# A minibinder for a DUF4160 domain-containing protein

The target is a DUF4160 domain-containing protein from an Alphaproteobacteria bacterium, possibly just one domain of it. The binder is a helical protein of 88 residues.

Target sequence: MRTKNATGPADHRVSRGPGRAGLGAEGQAGFEMANLRPERTGLPFVVFISQKGGARHDVRVKVARAPKVRPAEMVTVALRPSVRVVRGRLDPRDLDLLRHWLEINEQVIVDYWNGDIEYTEDALSALRQIEH

Starting binder: SEEEQFKEYSGEDEQEYYNLLGPLLPWTIENSEELKELAKKKLPGITIEELYDGGYSLNEAYNKFSEEEKEEIKKKFVELVLEAVKNQ

The predicted pose of the binder on its target:
């Protein structure tokens, strides 16, 4: 019955996979995170936000310069008690831009980290871009 | 330091290790012929570029692999990271 449409599912696995929001509900993933393109943030690099999971530290985000993320380019930034780089390097201008973006989005990022925003899509839609 | 970063990657804090692997999953796959072939099978129709740039969820991609395959990815990730740090 239901499936014939079997393909209804089209062949676009990508569109199907993500569309199943329910899949992540059980914490089946070993980690939850979002990779944020510059177009979403207004920043000149890729930002990664995540849930806390098993981390023993307070909220952190990661930053990498597009297009390819490499270990040497990965930067880890803590938000509290102040925005600071804890691993890697980030030029002062880039850090200043990131600090601004983190400040206007702190509540969303913290809520996602703490699990108060459960679904990644909800966190993404609540984030704001920086202005120029 | 970089050495501290690697110790954290391989230490007891498995979730911290996972948090770093997540952003570096496409890099890990791209730098291993075995993982590229595995990814073709487990992630059909999904390009490495989409994994880098957010066109497909990294979390969903990782969870297409079996637990055994995830262990292979983790081991390769550590190997590649240590190698990359030594060559810098």
């Amino acid at each position: 019955m239901r499936t014939k449409n079997a393909t209804g599912p089209a062949d676009h696995r990508v569109s199907r996979g993500p569309g199943r929001a329910g899949l992540g509900a059980e914490g089946q993933a070993g980690f939850e995170m979002a990779n944020l393109r510059p177009e979403r943030t207004g920043l000149p690099f890729v930002v990664f936000i995540s849930q806390k999971g098993g981390a023993r530290h307070d909220v952190r985000v990661k930053v990498a310069r597009a297009p390819k993320v490499r270990p040497a380019e990965m930067v880890t930034v803590a938000l509290r008690p102040s925005v600071r780089v804890v691993r890697g390097r980030l030029d002062p201008r880039d850090l200043d831009l990131l600090r601004h973006w983190l400040e206007i989005n702190e509540q969303v990022i913290v809520d996602y980290w703490n699990g108060d925003i459960e679904y990644t899509e909800d966190a993404l839609s609540a984030l704001r871009q920086i202005e120029h | 330091s970089e050495e501290e970063q690697f110790k954290e990657y391989s230490g007891e804090d498995e979730q911290e290790y996972y948090n770093l692997l997540g952003p570096l999953l496409p890099w890990t796959i791209e730098n291993s012929e075995e993982l590229k072939e595995l990814a073709k099978k487990k992630l059909p129709g999904i390009t490495i570029e989409e994994l880098y740039d957010g066109g497909y969820s990294l979390n969903e991609a990782y969870n297409k692999f079996s637990e055994e395959e995830k262990e292979e990815i983790k081991k390769k990730f550590v190997e590649l990271v240590l190698e990359a740090v030594k060559n810098q």

The site spans strands and loops. It offers nonpolar surface at target Phe31, Met33, Phe48, Val69, Pro71 and Met74, along with basic groups at target Arg37, Arg60, Lys62, Lys68 and Arg87. The starting binder meets it mainly through its second, fourth and fifth helices.

All structures and binding effects here are calculated, not measured. A script chooses the changes, all in the binder, and each mutant is built from and compared with the incumbent, the best design so far.

## Proline in place of Glu16, methionine in place of Tyr56

Predicted affinity decreases, and the starting design remains the incumbent. Binder Glu16 hydrogen-bonds to target His57 and forms a salt bridge with target Arg60, while binder Tyr56 only grazes the site. Proline can make neither bond and may strain the second helix, but the mutant has no reliable pose in which to check this.

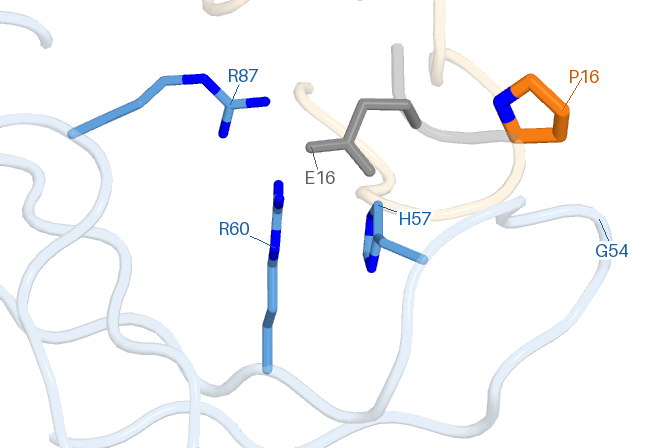
Proline in place of Glu16, overlaid on the earlier pose near target His57 and Arg60, with the old side chain gray, the new one orange and target residues blue. Dashes in these pictures mark polar contacts in a single prediction; the discussion ignores those that don't recur across predictions.

## Leucine in place of Glu12, phenylalanine in place of Tyr52, arginine in place of Leu58, asparagine in place of Gln88

The modelled interaction gets much weaker. In the incumbent, Leu58 rests against target Met33 and Asn35, and Tyr52 against target Lys68 and Val69; the other two contribute little contact. A charged arginine plausibly suits the methionine surface poorly, though the mutant's placement is uncertain and no change is isolated.

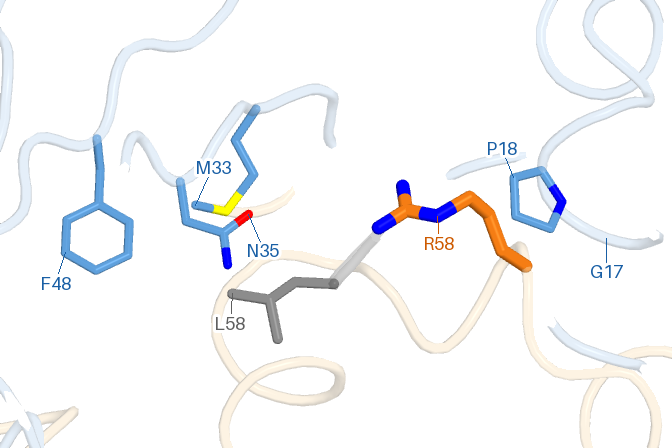
Arginine in place of Leu58, overlaid on the earlier pose near target Met33, Asn35 and Phe48.

## Phenylalanine in place of Leu24, arginine in place of Asn63

This mutant is inferior by the score. Binder Leu24 nestles among target Val69, Arg70, Pro71 and Met74, whereas binder Asn63 merely brushes target Ala29. A rigid aromatic ring may be too bulky for the leucine's niche, although no trustworthy complex emerges to show it.

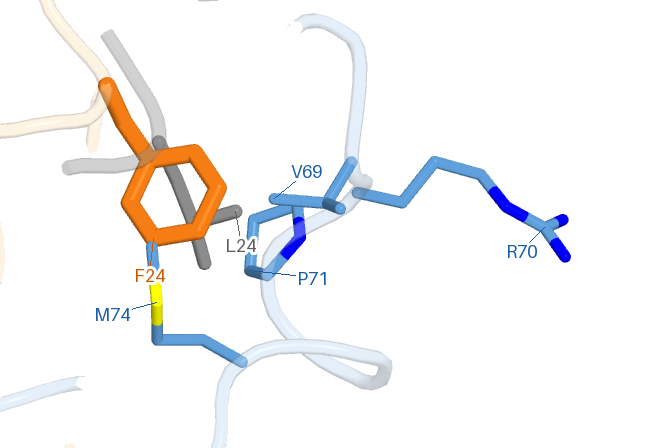
Phenylalanine in place of Leu24, with target Val69, Arg70, Pro71 and Met74.

## Proline in place of Glu16, alanine in place of Pro23, arginine in place of Tyr52, glutamate in place of Gly54

Together these are predicted to diminish binding. Binder Pro23 normally lies on target Met33, Phe48 and Met74, and binder Gly54 skims target Asn35 and Arg37. The mutant again gives up Glu16's bonds, and its Arg52 would bring positive charge toward target Lys68. Either could hurt, but without a dependable pose the cause stays open.

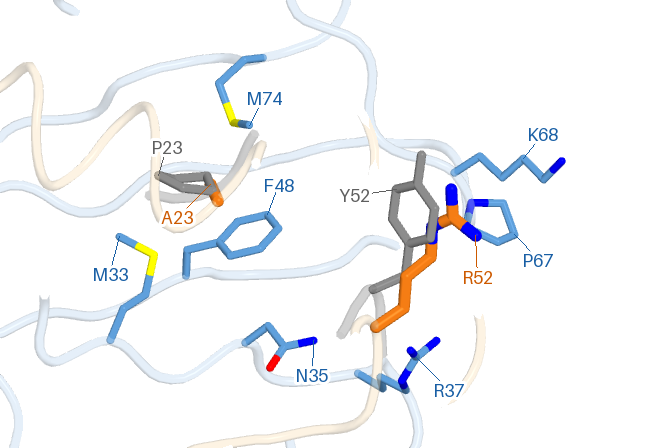
Alanine in place of Pro23 and arginine in place of Tyr52, with target Met33, Phe48, Lys68 and Met74.

## Proline in place of Gly22, tryptophan in place of Tyr62

Predicted affinity is essentially unchanged, so the incumbent stays. Binder Pro22 sits against target Phe31 and Met33, which glycine hardly reaches, but binder Trp62 does not keep the tyrosine's contact with that phenylalanine. The binder shifts, gaining a hydrogen bond to target Lys62 and losing its salt bridge to target Arg87. Gains and losses appear to cancel.

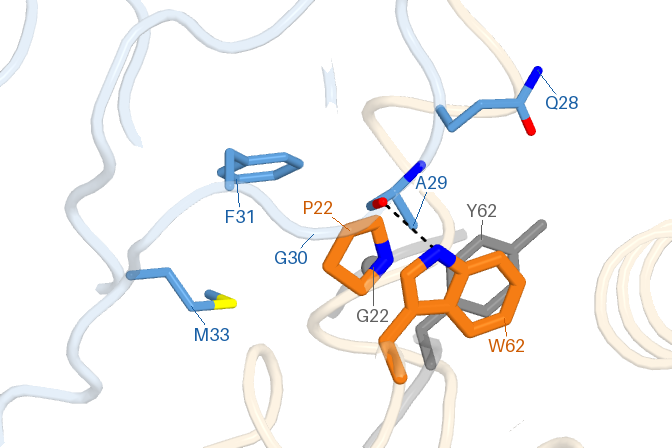
Tryptophan in place of Tyr62 and proline in place of Gly22, with target Phe31 and Met33.

## Methionine in place of Trp27, tryptophan in place of Asp53

The modelled interaction gets weaker. Binder Trp27 covers target Arg70 and Pro71, and binder Asp53 holds target Arg37 through a salt bridge and a backbone hydrogen bond. The changes remove a broad ring and a complementary charge. Either loss could matter, and the mutant cannot be placed with confidence.

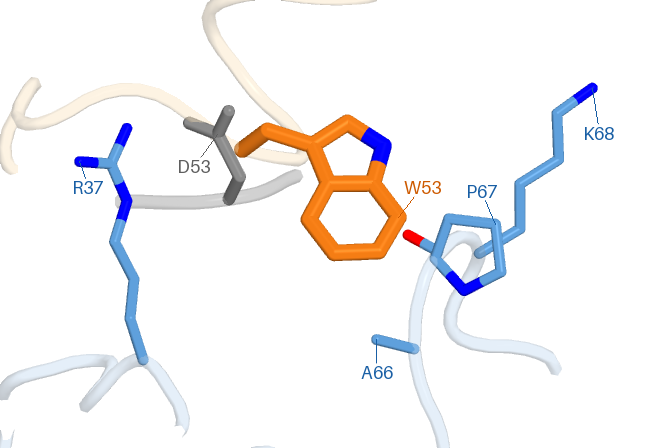
Tryptophan in place of Asp53, overlaid on the earlier pose near target Arg37, Pro67 and Lys68.

## Serine in place of Leu20, glutamate in place of Asp53

The score puts this mutant level with the incumbent, and it is not adopted. Binder Ser20 retains little of the leucine's contact with target Lys62. In a shifted pose, binder Glu53 keeps the backbone hydrogen bond to target Arg37 and leans on target Pro67, but lacks the salt bridge. That bridge seems dispensable in this setting.

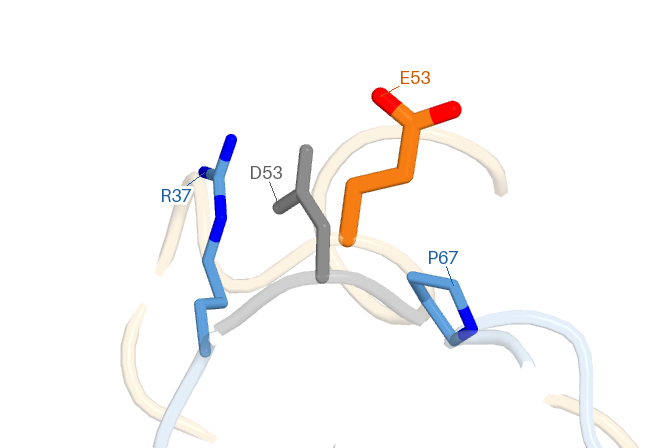
Glutamate in place of Asp53, with target Arg37 and Pro67.

## Glutamine in place of Glu16, tryptophan in place of Tyr18, methionine in place of both Asn59 and Tyr62

Predicted affinity decreases. Binder Asn59 hydrogen-bonds to target Glu32, a role methionine cannot fill, and binder Tyr62 offers a ring to target Phe31. Both features disappear along with the charge of binder Glu16, while binder Tyr18 has no lasting contact to lose. The mutant's pose is too doubtful to separate these effects.

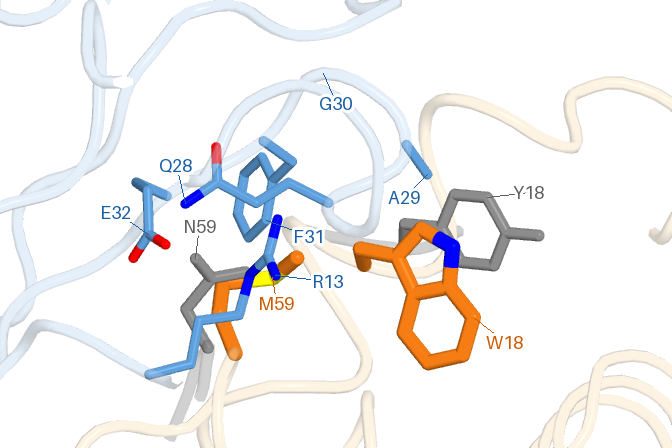
Methionine in place of Asn59 and tryptophan in place of Tyr18, with target Gly30, Phe31 and Glu32.

## Arginine in place of Gln5, valine in place of Ile46, proline in place of Leu51, threonine in place of Tyr52

This mutant is far inferior by the score. Binder Gln5 lies against target Arg87, where another arginine could be repelled, while binder Ile46 makes no steady contact. Pro51 may distort the binder's fourth helix, and Thr52 offers target Lys68 and Val69 less surface than tyrosine does. These remain inferences, as no convincing pose is found.

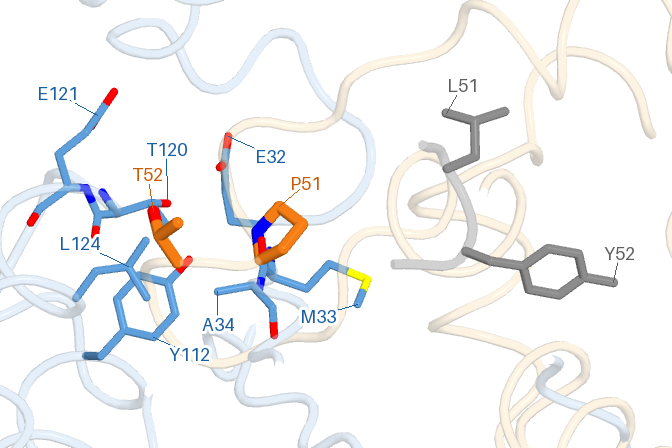
Threonine in place of Tyr52 and proline in place of Leu51, overlaid on the earlier pose, with target Glu32, Met33 and Tyr112.

## Lysine in place of Glu8, glutamine in place of Glu16

The modelled interaction holds about steady, and the incumbent is retained. The salt bridges to target Arg87 and Arg60 vanish, and binder Gln16 only grazes target Gly54 through Arg56. The binder resettles, with its Tyr9 on target Pro71 and new backbone hydrogen bonds from its Tyr9 and Ser10 to target Arg87. These may compensate, so losing Glu16's charge need not be costly.

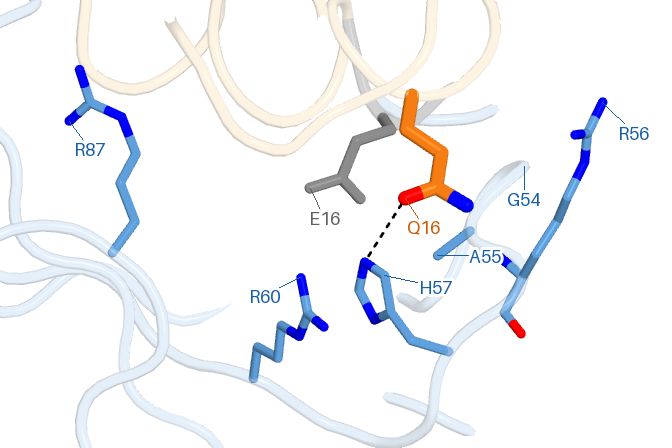
Glutamine in place of Glu16, with target Arg56, His57 and Arg60.

## Leucine in place of Glu16, asparagine in place of Leu58

This pair is predicted to diminish binding sharply. Binder Leu16 would put a nonpolar group by target His57 and Arg60, and binder Asn58 a polar one by target Met33. No credible pose results, but both mutants that replace Leu58 with something polar fare very poorly, suggesting a need for hydrophobic packing there.

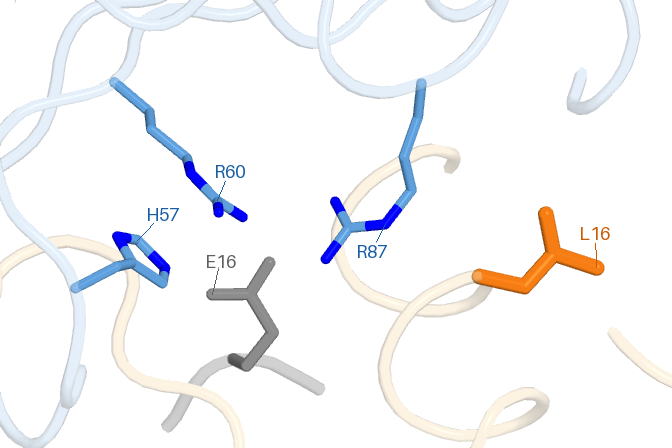
Leucine in place of Glu16, overlaid on the earlier pose near target His57, Arg60 and Arg87.

## Phenylalanine in place of both Tyr9 and Leu21, aspartate in place of Tyr18, tryptophan in place of Tyr62

Predicted affinity increases, and this mutant becomes the incumbent. Of the changed residues, only Trp62 touches the target steadily, lying on target Phe31 as the tyrosine does. The pose moves, adding hydrogen bonds from binder Glu16 to target Thr76 and from binder Asn19 to target His57, while contacts with target Arg87 and Val69 are lost. The benefit may be indirect, and no single change can claim it.

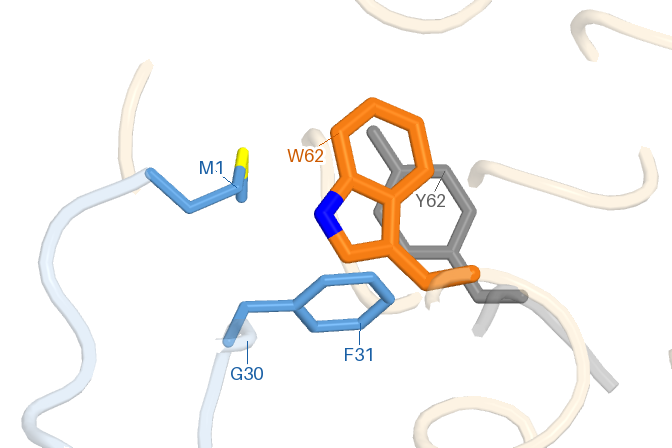
Tryptophan in place of Tyr62, with target Gly30 and Phe31.

## Aspartate in place of Asn19, alanine in place of Pro23

The modelled interaction gets much stronger, and both changes carry forward. Binder Asp19 rests on target Met33, replacing the asparagine's hydrogen bond to target His57. Binder Ala23 meets target Phe48 and Met74, where proline meets target Met33 and Phe48.

In the shifted pose, binder Gln15 hydrogen-bonds to the backbone of target Gly30 and binder Asp18 settles against the same glycine, though the bond to target Thr76 goes. Removing proline may let the second helix seat better. Alanine also appears in an earlier, inferior mutant, so its companions probably matter.

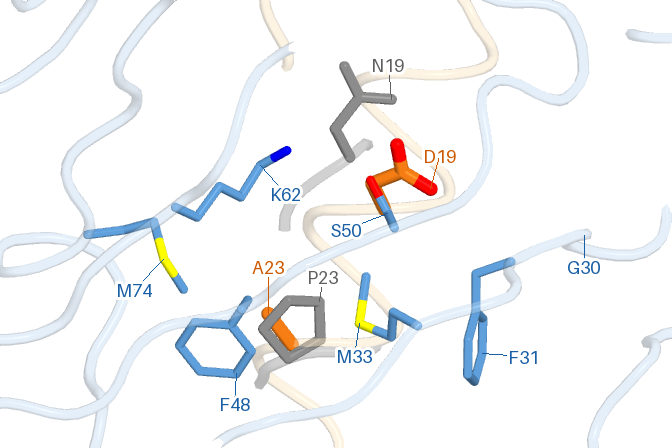
Alanine in place of Pro23 and aspartate in place of Asn19, with the old binder overlaid on the new pose near target Met33, Phe48 and Met74.

## Alanine in place of Gly11, lysine in place of Glu12, glutamate in place of Asp19, tryptophan in place of Glu49

Predicted affinity decreases steeply. Binder Lys12 forfeits the incumbent's salt bridge to target Arg60, and binder Ala11 makes no lasting contact. The longer Glu19 leaves target Met33 for target His57 and Lys62, while Trp49 gains contact with target Pro67 and Lys68. The binder moves, and its Gln15 loses hold of target Gly30, Gly53 and Gly54. The new contacts apparently cannot offset these losses.

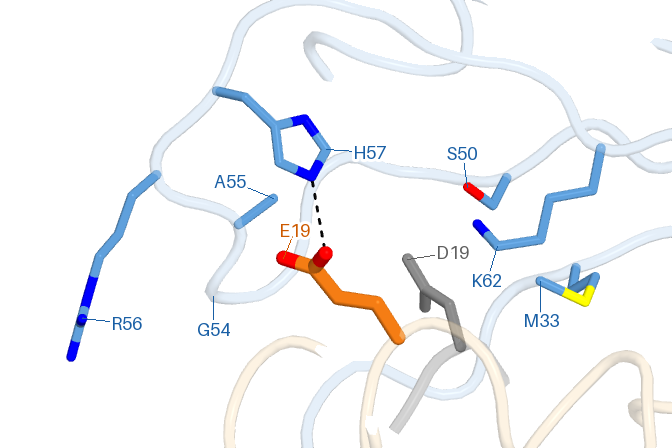
Glutamate in place of Asp19, with target Met33, His57 and Lys62.

## Aspartate in place of Ser1, glutamate in place of Ser10, lysine in place of Glu83, isoleucine in place of Val85

This mutant is superior by the score and takes over as incumbent. Binder position 10 only brushes target Arg87 before and after, and the other three have no steady contact. Added negative charge near a basic surface might help, but the contacts do not explain the gain.

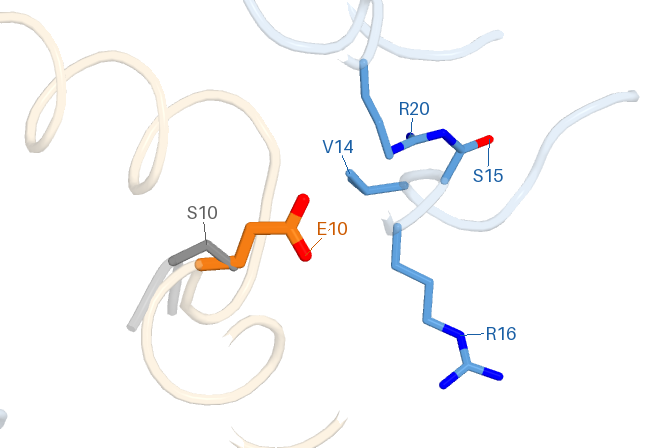
Glutamate in place of Ser10, with target Val14, Ser15, Arg16 and Arg20.

## Tyrosine in place of Asp13, aspartate in place of both Glu16 and Gly22, threonine in place of Ala23

The modelled interaction gets far weaker. In the incumbent, Asp13 hydrogen-bonds to the backbone of target Arg56, and Glu16 reaches target His57, Arg60 and Lys62. A shorter acid may fall short of these partners, while binder Asp22 and Thr23 could crowd the nonpolar patch around target Met33 and Phe48. The pose is too uncertain to tell.

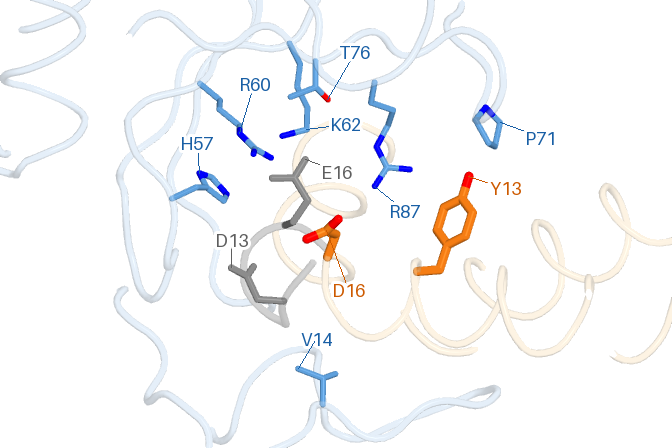
Aspartate in place of Glu16 and tyrosine in place of Asp13, overlaid on the earlier pose near target His57, Arg60 and Lys62.

## Leucine in place of Gly11, isoleucine in place of Glu72

These changes are predicted to diminish binding greatly. Binder position 11 only skims target Arg87 either way, and binder position 72 has no steady contact, so the interface offers no explanation. Both mutants that replace Gly11 fare very poorly, hinting that this loop needs glycine's backbone freedom.

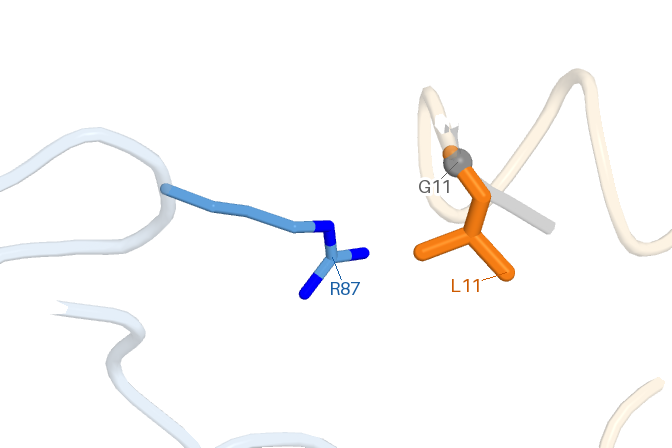
Leucine in place of Gly11, with target Arg87.

## The resulting design

The best design overall is the mutant that introduces Asp1, Glu10, Lys83 and Ile85. It inherits Phe9, Asp18, Asp19, Phe21, Ala23 and Trp62. It is far superior to the start by the score, and its interface is predicted with confidence.

Final binder: DEEEQFKEFEGEDEQEYDDLFGALLPWTIENSEELKELAKKKLPGITIEELYDGGYSLNEAWNKFSEEEKEEIKKKFVELVLKAIKNQ

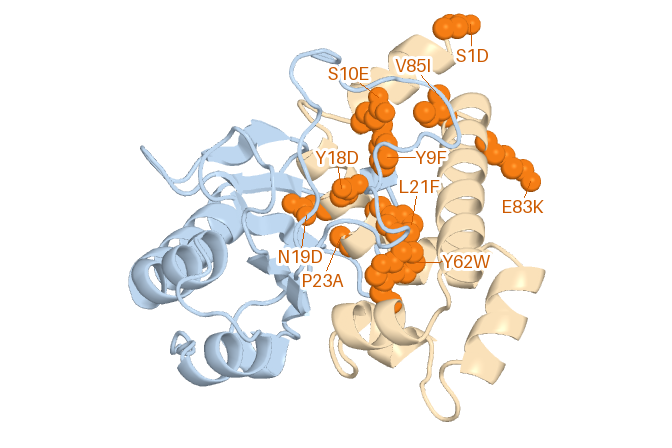
The final complex, with the target pale blue, the binder pale orange and side chains that differ from the start as orange spheres.

## What this target wants

The predictions favor a second helix lying close against the nonpolar patch, with small Ala23 on target Phe48 and Met74 and aliphatic Leu24 among target Val69, Pro71 and Met74. Binder Leu58 covers target Met33. Rings complete the packing: binder Trp27 on target Pro71, Tyr52 on target Lys68 and Val69, and Phe21 and Trp62 on target Phe31.

Around this patch, the models favor acids facing basic groups, with binder Glu12 at target Arg60, Glu16 at target Arg60 and Lys62, and Glu30 and Glu49 at target Lys68. Binder Gln15 bonds to the backbone of target Gly30 and Gly54, and binder Asn59 to target Glu32 and Thr120. Some salt bridges appear expendable when other contacts replace them.

The predictions argue against polar residues at binder position 58, proline at 16 or 51, extra bulk at 24, lysine at 12 and replacing Gly11. Every mutant combines changes, so each of these preferences is an inference.